Walking a minibinder through successive mutations against YcgL domain-containing protein KDI36_19615

The target is YcgL domain-containing protein KDI36_19615, from Gammaproteobacteria.

Target sequence: MSRILCDVYKSSIKADLYIYVNRAEGLDRVPEALLKQFGSPALALTFELHAERRMAREDPAVVMQNLAAHGYHLQLPPADTWHG

Starting design: SALAIINAGLNLLRALIYVLGLPFLGIAYKYNSRLRSLKAIVEKTGLYKKYEKEAKKIVSDARKEVEAALKKHN

A model of the two together, with the target as the first chain:
């Protein structure tokens, strides 16, 4: 069963905005334009990710797919925090 | 500084709940309460060096408990 070490970075600019990465690659594949809007990333959480891991808001399989395909997964805050 | 350490701990606990959810709520509540209390004292007094060791211990304890819980709730 595939397992990766997942790092979760917090945005310095927007509340509850997170970027997930595979630790092996870090932030290397995150687009420069996205990082500019994200601000200085701060490592907040590291956990072992696999397709059946229980997560609060995201589908773990989708997160793993995005990490494999794009090198990151962006978690947006709830809609109400976007209008602030 | 003590504030940087405290804020890193608070960021961990918020991310823990936001990403992994309710199984970790007890841990997050326990350490969030401690860190916010210490943050208020540090902000009021400005005694950053005095409280740095306590901040490091609380965050270290939180990280250890989170790591144990992550193995348990895998």
């Amino acid at each position: 069963m595939s397992r990766i070490l997942c790092d979760v970075y917090k945005s310095s600019i927007k509340a509850d905005l997170y970027i997930y990465v595979n630790r092996a690659e870090g932030l290397d594949r995150v687009p420069e334009a996205l990082l500019k809007q994200f601000g200085s990333p701060a490592l907040a959480l590291t956990f072992e990710l696999h397709a059946e891991r229980r997560m609060a808001r995201e589908d773990p399989a989708v997160v793993m797919q995005n990490l494999a395909a794009h090198g990151y997964h962006l978690q947006l805050p709830p809609a109400d925090t976007w209008h602030g | 500084s003590a504030l940087a350490i405290i804020n890193a701990g608070l960021n961990l606990l918020r991310a823990l709940i936001y990403v992994l959810g309710l199984p970790f709520l007890g841990i997050a509540y326990k350490y969030n309460s401690r860190l916010r209390s210490l943050k208020a004292i540090v902000e009021k007094t400005g005694l950053y060096k005095k409280y740095e060791k306590e901040a490091k211990k609380i965050v270290s304890d939180a990280r250890k408990e989170v790591e144990a819980a992550l193995k348990k709730h895998n």

Every structure and every outcome below is computed, read from a structure prediction model's own judgement of the interface, and none is measured.

Round 1. Two mutations go into the starting design together, A15V and Y18I, both on helix 1. For the A15V and Y18I variant, the predicted strength of binding shrinks a great deal, so the starting design remains the running best. Binder A15 sits against the target's Y18, and V15 keeps that contact while adding A44 and L45. Binder Y18 lies against the target's D16, Y18, R57, Q75 and P78; I18 keeps only Y18. The smaller side chain covers less of the target, which may be part of the loss, though the two mutations cannot be separated here.

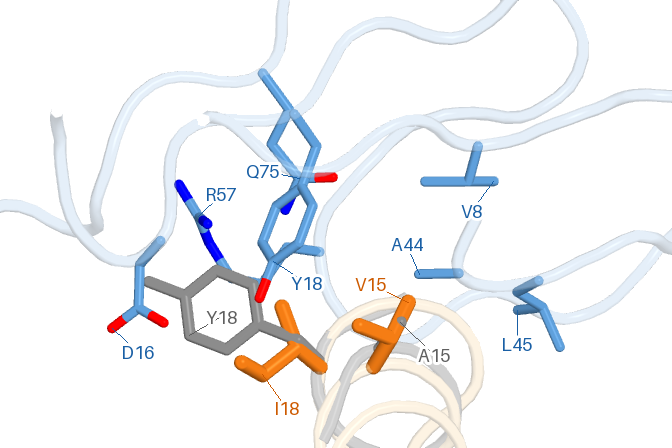
Close-up of Y18I and A15V, with the old side chains gray, the new ones orange and the target's residues blue, among them D16, Y18, R57 and Q75. Only one of the repeated predictions is pictured each time, with dashes for its possible hydrogen bonds; the description keeps to bonds found in a majority of the models.

Round 2. The mutation is V19A, on helix 1 of the starting design. For V19A, binding to the target is predicted to be lower, and the running best stays as it was. V19 nestles against the target's Y20, L45 and F47, and its backbone hydrogen-bonds to the backbone of A56. A19 keeps the backbone bond and the contact with Y20 but loses L45 and F47. Binder L20, next door, also lets go of L45. The likely reason is lost greasy surface: alanine is too small to cover what valine covers.

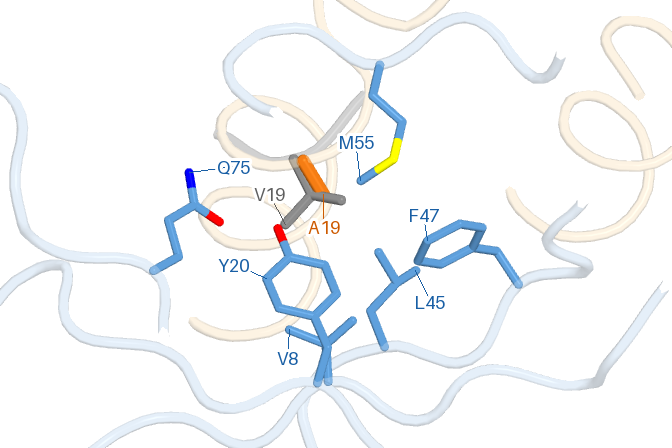
Close-up of V19A, with the target's Y20, L45 and F47 among the residues drawn.

Round 3. Two mutations are tried together on the starting design: L16V on helix 1 and L70E on helix 3. Owing to L16V and L70E, the complex is predicted to weaken severely, and neither mutation is carried forward. In the running best, L16 only grazes the target's L45, while L70 rests on F47. The model settles on no trustworthy placement for the variant, so there are no new contacts to compare. One plausible cause is the negative charge that glutamate brings to greasy F47, but the pairing leaves this open.

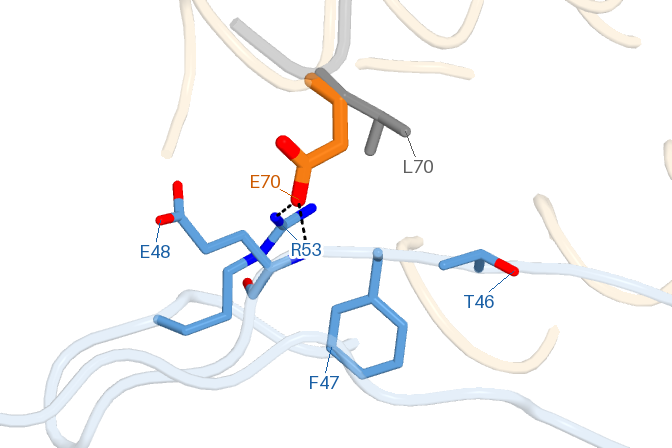
Close-up of L70E, with the target's T46, F47, E48 and R53.

Round 4. The starting design now takes V19M on helix 1 and N74Q in the loop at the end of the chain. For the V19M and N74Q variant, the expected strength of binding shrinks sharply, and the running best is unchanged. V19 has the contacts described in round 2, and N74 hydrogen-bonds to the target's R3. Again the variant has no placement firm enough to read. Methionine is longer than valine and may fit poorly among Y20, L45 and F47, but N74Q could equally be to blame.

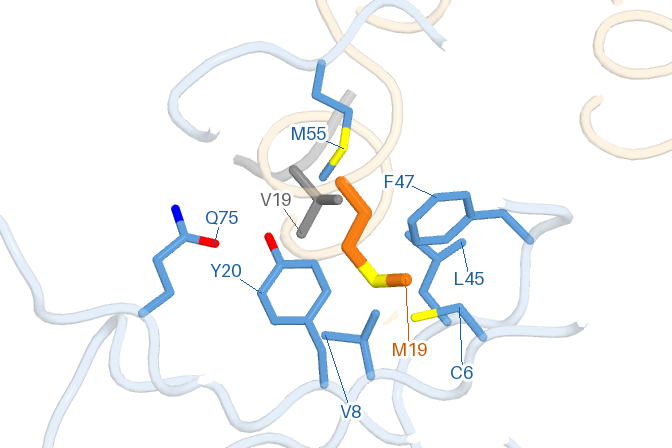
Close-up of V19M, the variant laid onto the earlier design's pose, with the target's Y20, L45 and F47 among the residues drawn.

Round 5. A single mutation, A8K, falls on helix 1 of the starting design. For A8K, binding to the target is predicted to be higher, and this variant becomes the running best. The contacts do not say why. Neither A8 nor K8 has a steady contact with the target, and the one recorded change is a loss, as binder L20 no longer rests on L45. The gain is best noted without an explanation.

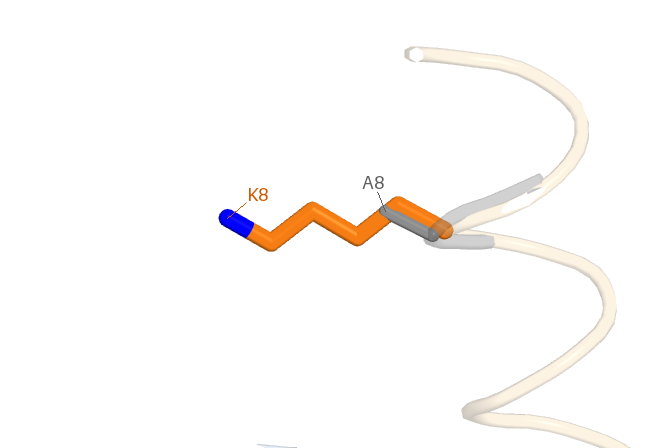
Close-up of A8K, where no target residue is close enough to be drawn.

Round 6. With K8 in place, the next pair is I17F on helix 1 and L70A on helix 3. Owing to I17F and L70A, the complex is predicted to weaken, and both mutations are dropped. Position 17 brushes the target's A56 before and after. At position 70, the backbone hydrogen bond to R53 survives, but alanine no longer reaches F47. Losing that greasy contact probably contributes, although I17F came along with it.

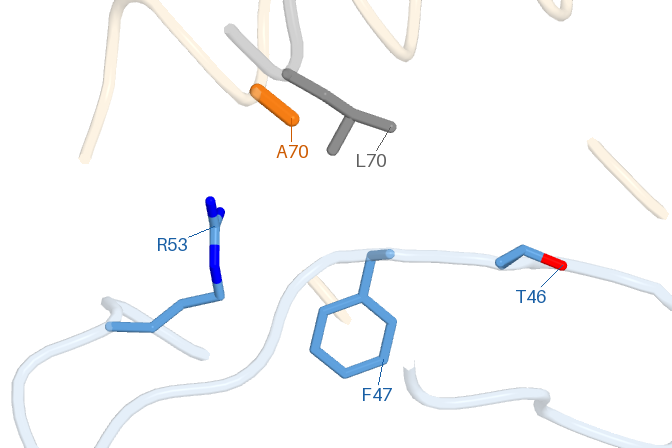
Close-up of L70A, with the target's T46, F47 and R53.

Round 7. Two helix 1 mutations, Y18F and L20A, are made to the running best. For the Y18F and L20A variant, the modelled strength of binding shrinks, and the running best holds. F18 still lies against the target's D16, Y18 and P78, and it picks up R57. L20 had rested on F47, whereas A20 merely brushes A56. Binder V19 gains a contact with V8. The shortened side chain at position 20 is the more visible loss and so a reasonable suspect, but the round does not isolate it.

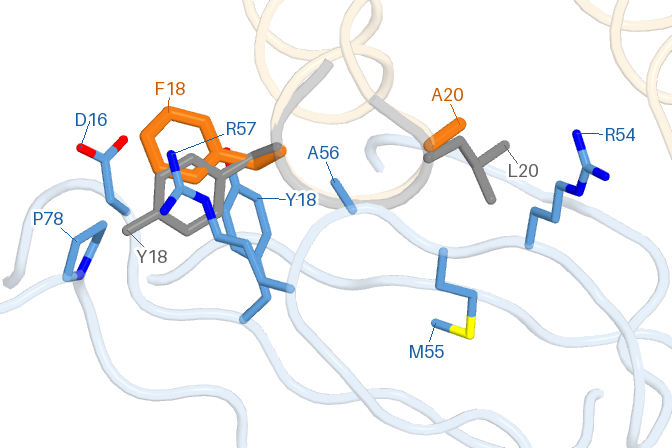
Close-up of Y18F and L20A, with the target's D16, Y18, A56, R57 and P78 among the residues drawn.

Round 8. The running best receives R14W on helix 1 and G21L in the loop that follows it. For R14W and G21L, binding to the target is predicted to be far lower, and neither is kept. R14 is in loose contact with the target's D16 and Y18, and G21 with A56. The variant has no reliable placement, so its own contacts are unknown. Tryptophan lacks the positive charge that arginine can offer to D16, which may matter, but the leucine replacing glycine may matter as well.

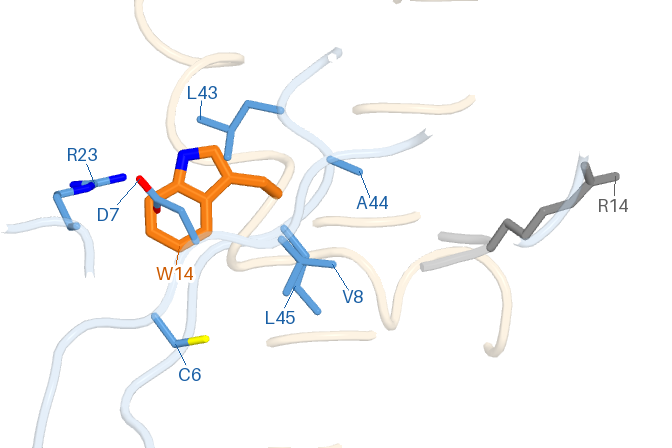
Close-up of R14W, the variant laid onto the earlier design's pose, with the target's D7, V8, L43 and L45 among the residues drawn.

Round 9. The pair is L16A on helix 1 and L70Y on helix 3. Owing to L16A and L70Y, the complex is predicted to strengthen, and both mutations join the running best. A16 grazes L45 much as L16 did. Y70 keeps the contact with F47 and the backbone hydrogen bond to R53; its side chain also reaches E48 and R53 and hydrogen-bonds to the backbone of E48. Elsewhere, binder K71 forms a salt bridge with E48, binder Y18 gains a backbone hydrogen bond to Q75, and L20 rests on L45 again. Tyrosine offers both a ring and a polar hydroxyl, which plausibly helps at this spot, though L16A may share the credit.

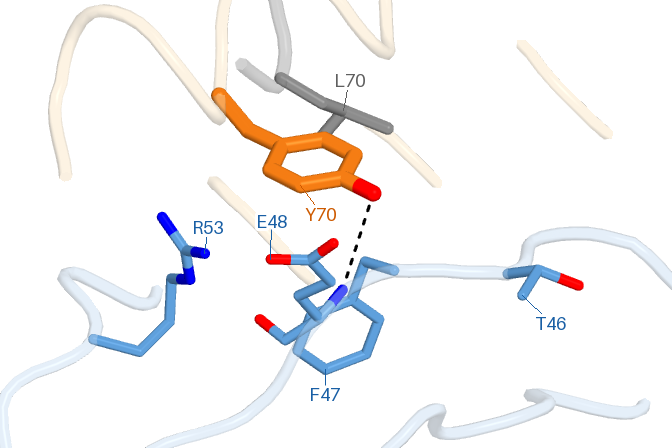
Close-up of L70Y, with the target's T46, F47, E48 and R53.

Round 10. One mutation, R63H, is made on helix 3 of the running best. For the R63H variant, the predicted strength of binding persists, about the same as before, and R63 is retained. R63 touches the target's A44 only lightly, and H63 has no steady contact at all. So little rests on this side chain at the interface that a flat result is unsurprising.

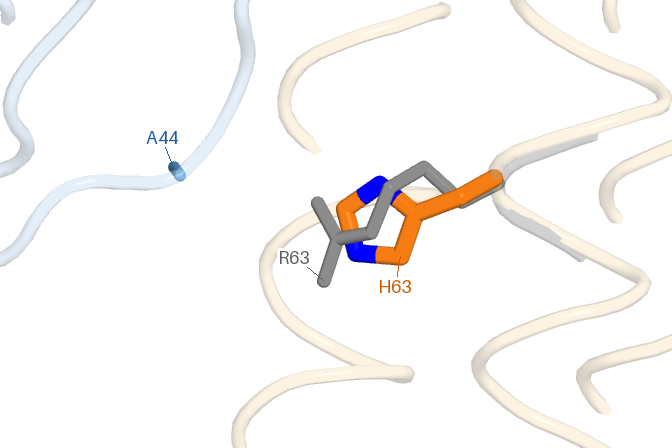
Close-up of R63H, with the target's A44.

Round 11. The running best takes R14H on helix 1 and L22M at the start of helix 2. For R14H and L22M, binding to the target is predicted to be much lower, and the running best stands. R14 makes a salt bridge with the target's D16; H14 has hydrogen bonds to D16 and Y18 instead. Position 22 has no steady contact either way. Binder Y18 loses its hydrogen bonds to D16 and Q75 while packing against R57 and Q75, and Y70 loses its bond to E48. Histidine is mostly uncharged at neutral pH, so a weaker partner for D16 is a likely factor, with L22M not ruled out.

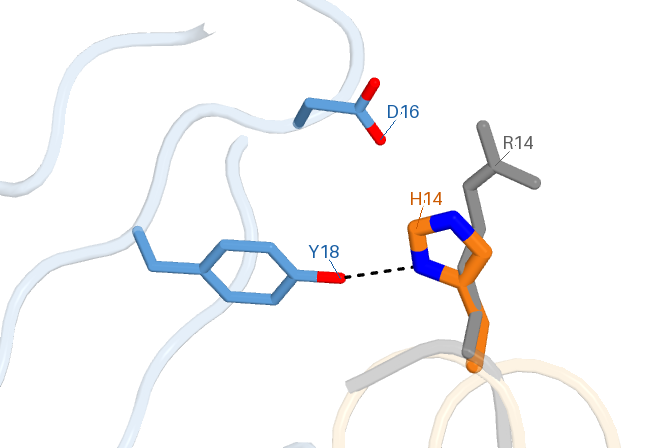
Close-up of R14H, with the target's D16 and Y18.

Round 12. Next come A16M on helix 1 and N74V in the end loop. Owing to A16M and N74V, the complex is expected to stay about as it was, and the running best is not replaced. M16 grazes L45 just as A16 did. N74 uses its backbone to hydrogen-bond to the target's H50 and R53; V74 instead lies against E52 and R53, and binder H73 takes up a backbone hydrogen bond to R53. Y70 loses its bond to E48. Gains and losses may roughly cancel.

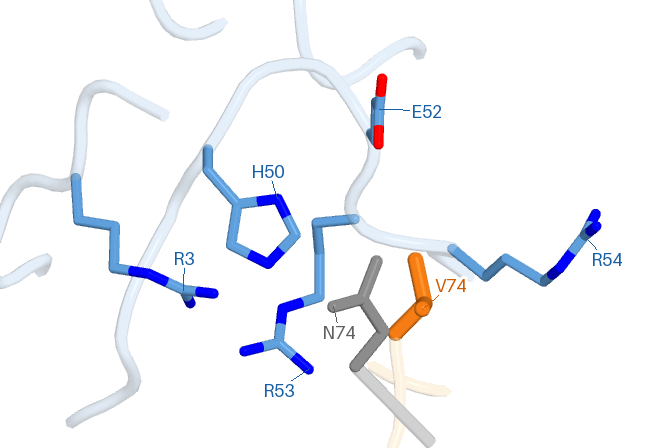
Close-up of N74V, with the target's R3, H50, E52 and R53 among the residues drawn.

Round 13. Two helix 1 mutations, A16P and L20I, are added to the running best. For the A16P and L20I variant, the predicted strength of binding shrinks dramatically, and both are discarded. A16 grazes L45, while L20 rests on L45 and F47. The model finds no dependable placement for the variant. Proline tends to disrupt a helix when placed within it, and that is the likeliest culprit, but L20I is not cleared.

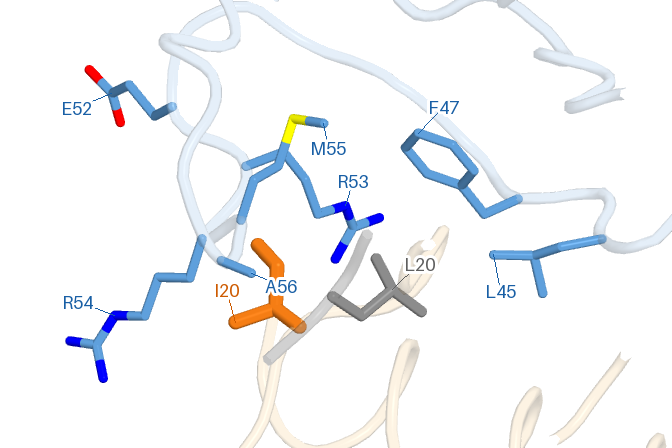
Close-up of L20I, the variant laid onto the earlier design's pose, with the target's L45, F47, R53 and A56 among the residues drawn.

Round 14. The running best is given S33K on helix 2 and N74D in the end loop. For S33K and N74D, binding to the target is predicted to be higher, and the variant becomes the running best. Position 33 has no steady contact before or after. D74 replaces N74's backbone bonds with salt bridges to the target's R3 and R53 and a hydrogen bond to H50, despite sitting near the like charge of E48. A negative side chain between two arginines is a sensible reason for the gain, though S33K could contribute in some way the contacts do not show.

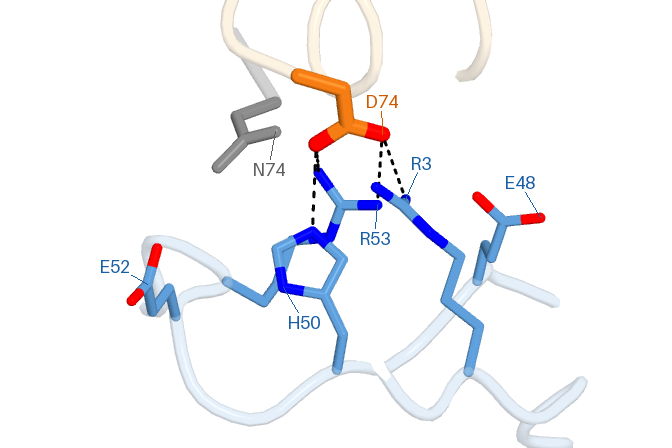
Close-up of N74D, with the target's R3, E48, H50 and R53 among the residues drawn.

Round 15. A single mutation, D74Y, changes the end loop again. Owing to D74Y, the complex is predicted to weaken badly, and D74 stays in the running best. Y74 rests on the target's H50, but the salt bridges to R3 and R53 are gone, and Y70 loses its bond to E48. Tyrosine carries no negative charge to offer the arginines. With only one mutation made, the loss belongs to position 74.

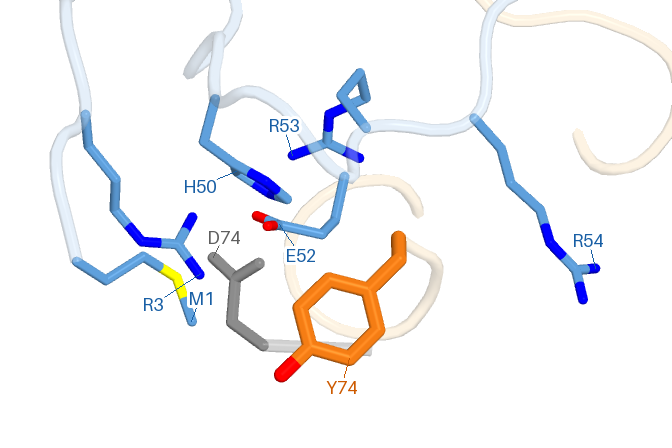
Close-up of D74Y, the old binder laid onto the new pose, with the target's R3, H50 and R53 among the residues drawn.

Round 16. Helix 1 takes two mutations, K8L and L20H. For the K8L and L20H variant, the modelled strength of binding shrinks greatly, and neither is carried forward. K8 lightly touches the target's L43, and L20 rests on L45 and F47. The variant's placement is too uncertain to read. Histidine is more polar than leucine and probably suits those greasy neighbours less well, but K8L also changes a residue that had come with a gain.

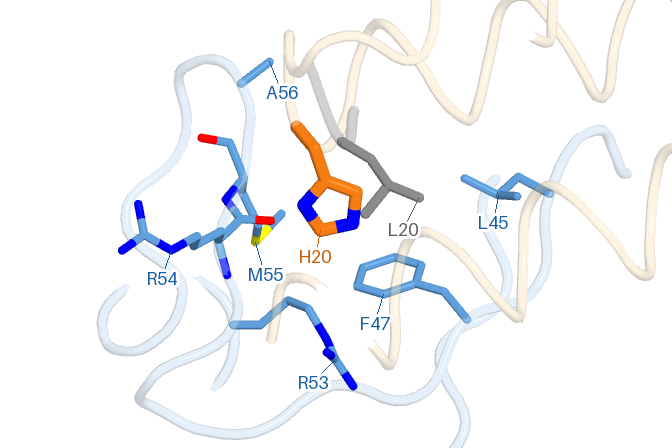
Close-up of L20H, the variant laid onto the earlier design's pose, with the target's L45, F47, R53 and A56 among the residues drawn.

Round 17. Two more helix 1 mutations, L12F and Y18L, are tried together. For L12F and Y18L, binding to the target is predicted to be steady, and the running best is kept. F12 rests on L45, as L12 did. L18 gives up the hydrogen bond to D16 and the contact with P78, but still lies against D16 and the target's Y18 and keeps the backbone hydrogen bond to Q75. Leucine's greasy bulk may be enough here, or L12F may be compensating.

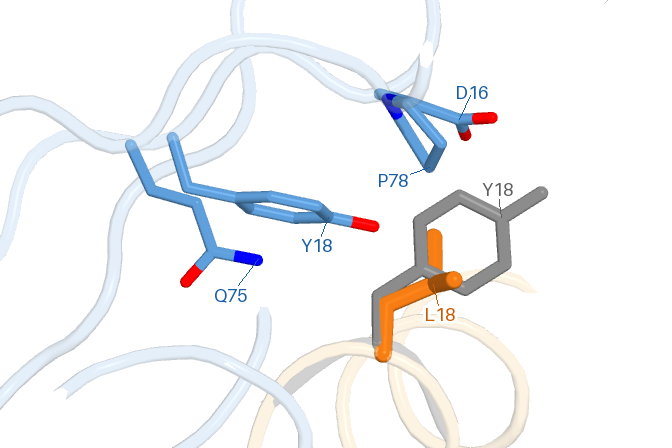
Close-up of Y18L, with the target's D16, Y18, Q75 and P78.

Round 18. The mutation is V66A, on helix 3 of the running best. Owing to V66A, the complex is predicted to weaken severely, and V66 stays. V66 only grazes the target's L45, and A66 has no steady contact there, while D74 now also packs against H50. Losing so light a touch does not seem enough to explain so large a drop, and the contacts offer nothing further.

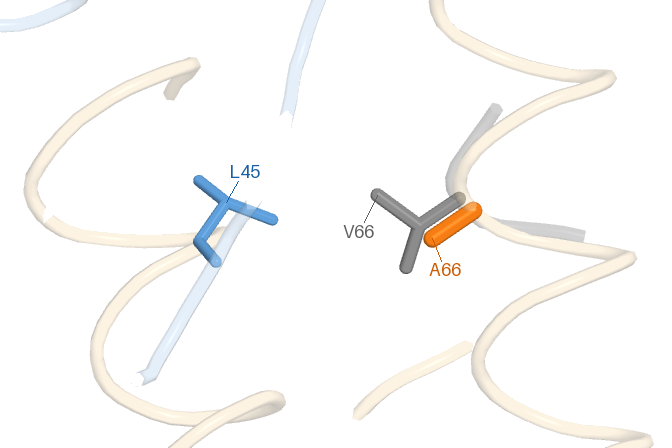
Close-up of V66A, with the target's L45.

Round 19. The mutation is V19W, on helix 1. For the V19W variant, the predicted strength of binding shrinks drastically, and the running best is unchanged. V19 sits against the target's Y20, L45 and F47, with its backbone bonded to that of A56. No trustworthy placement emerges for W19. Tryptophan is far larger than valine, so crowding is the natural suspicion.

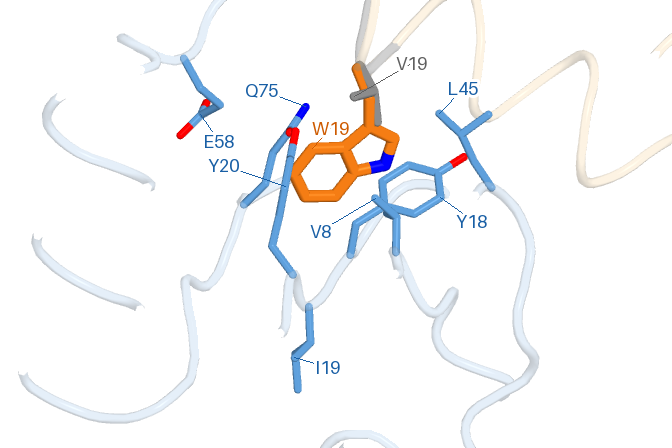
Close-up of V19W, the variant laid onto the earlier design's pose, with the target's V8, Y20, L45 and Q75 among the residues drawn.

The overall best is the round 14 design, which carries A8K, L16A, S33K, L70Y and N74D and is predicted to bind far more strongly than the starting design.

Final design: SALAIINKGLNLLRAAIYVLGLPFLGIAYKYNKRLRSLKAIVEKTGLYKKYEKEAKKIVSDARKEVEAAYKKHD

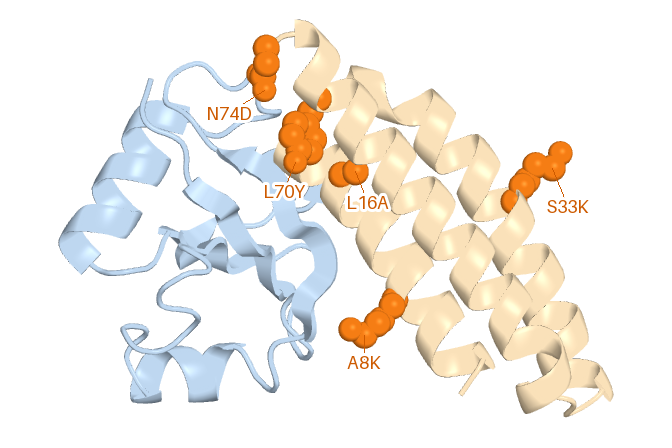
The whole final complex, with the target pale blue, the binder pale orange and the side chains that differ from the start shown as orange spheres.

What this target wants from a binder, as far as the predictions go, is a greasy helix face with charged or polar groups at its edges. At the centre is position 19, facing the target's Y20, L45 and F47. Valine is favored there: alanine alone does worse and tryptophan alone much worse. Its neighbour at position 20 also faces L45 and F47, and leucine is the safe choice, although every alternative was tested alongside another mutation. Position 18 is more forgiving. Tyrosine serves well and leucine holds level beside L12F, while isoleucine and phenylalanine appear only in weaker pairs.

At the edges, the predictions favor matching charge. Arginine at position 14 pairs with the target's D16, and both replacements, tryptophan and histidine, come in pairs that fall far behind. An acid at position 74 suits R3 and R53, and swapping it for tyrosine alone is costly. At position 70, tyrosine looks best for meeting F47 and E48 together; glutamate and alanine both appear in losing pairs.

Some advice rests on outcomes alone. Keep valine at position 66 and lysine at position 8, even though their contacts explain little. Position 63 tolerates histidine, and position 16 accepts alanine or methionine, but proline there is best avoided. The predictions warn most clearly against resizing the valine at position 19 and against giving up the acid at position 74.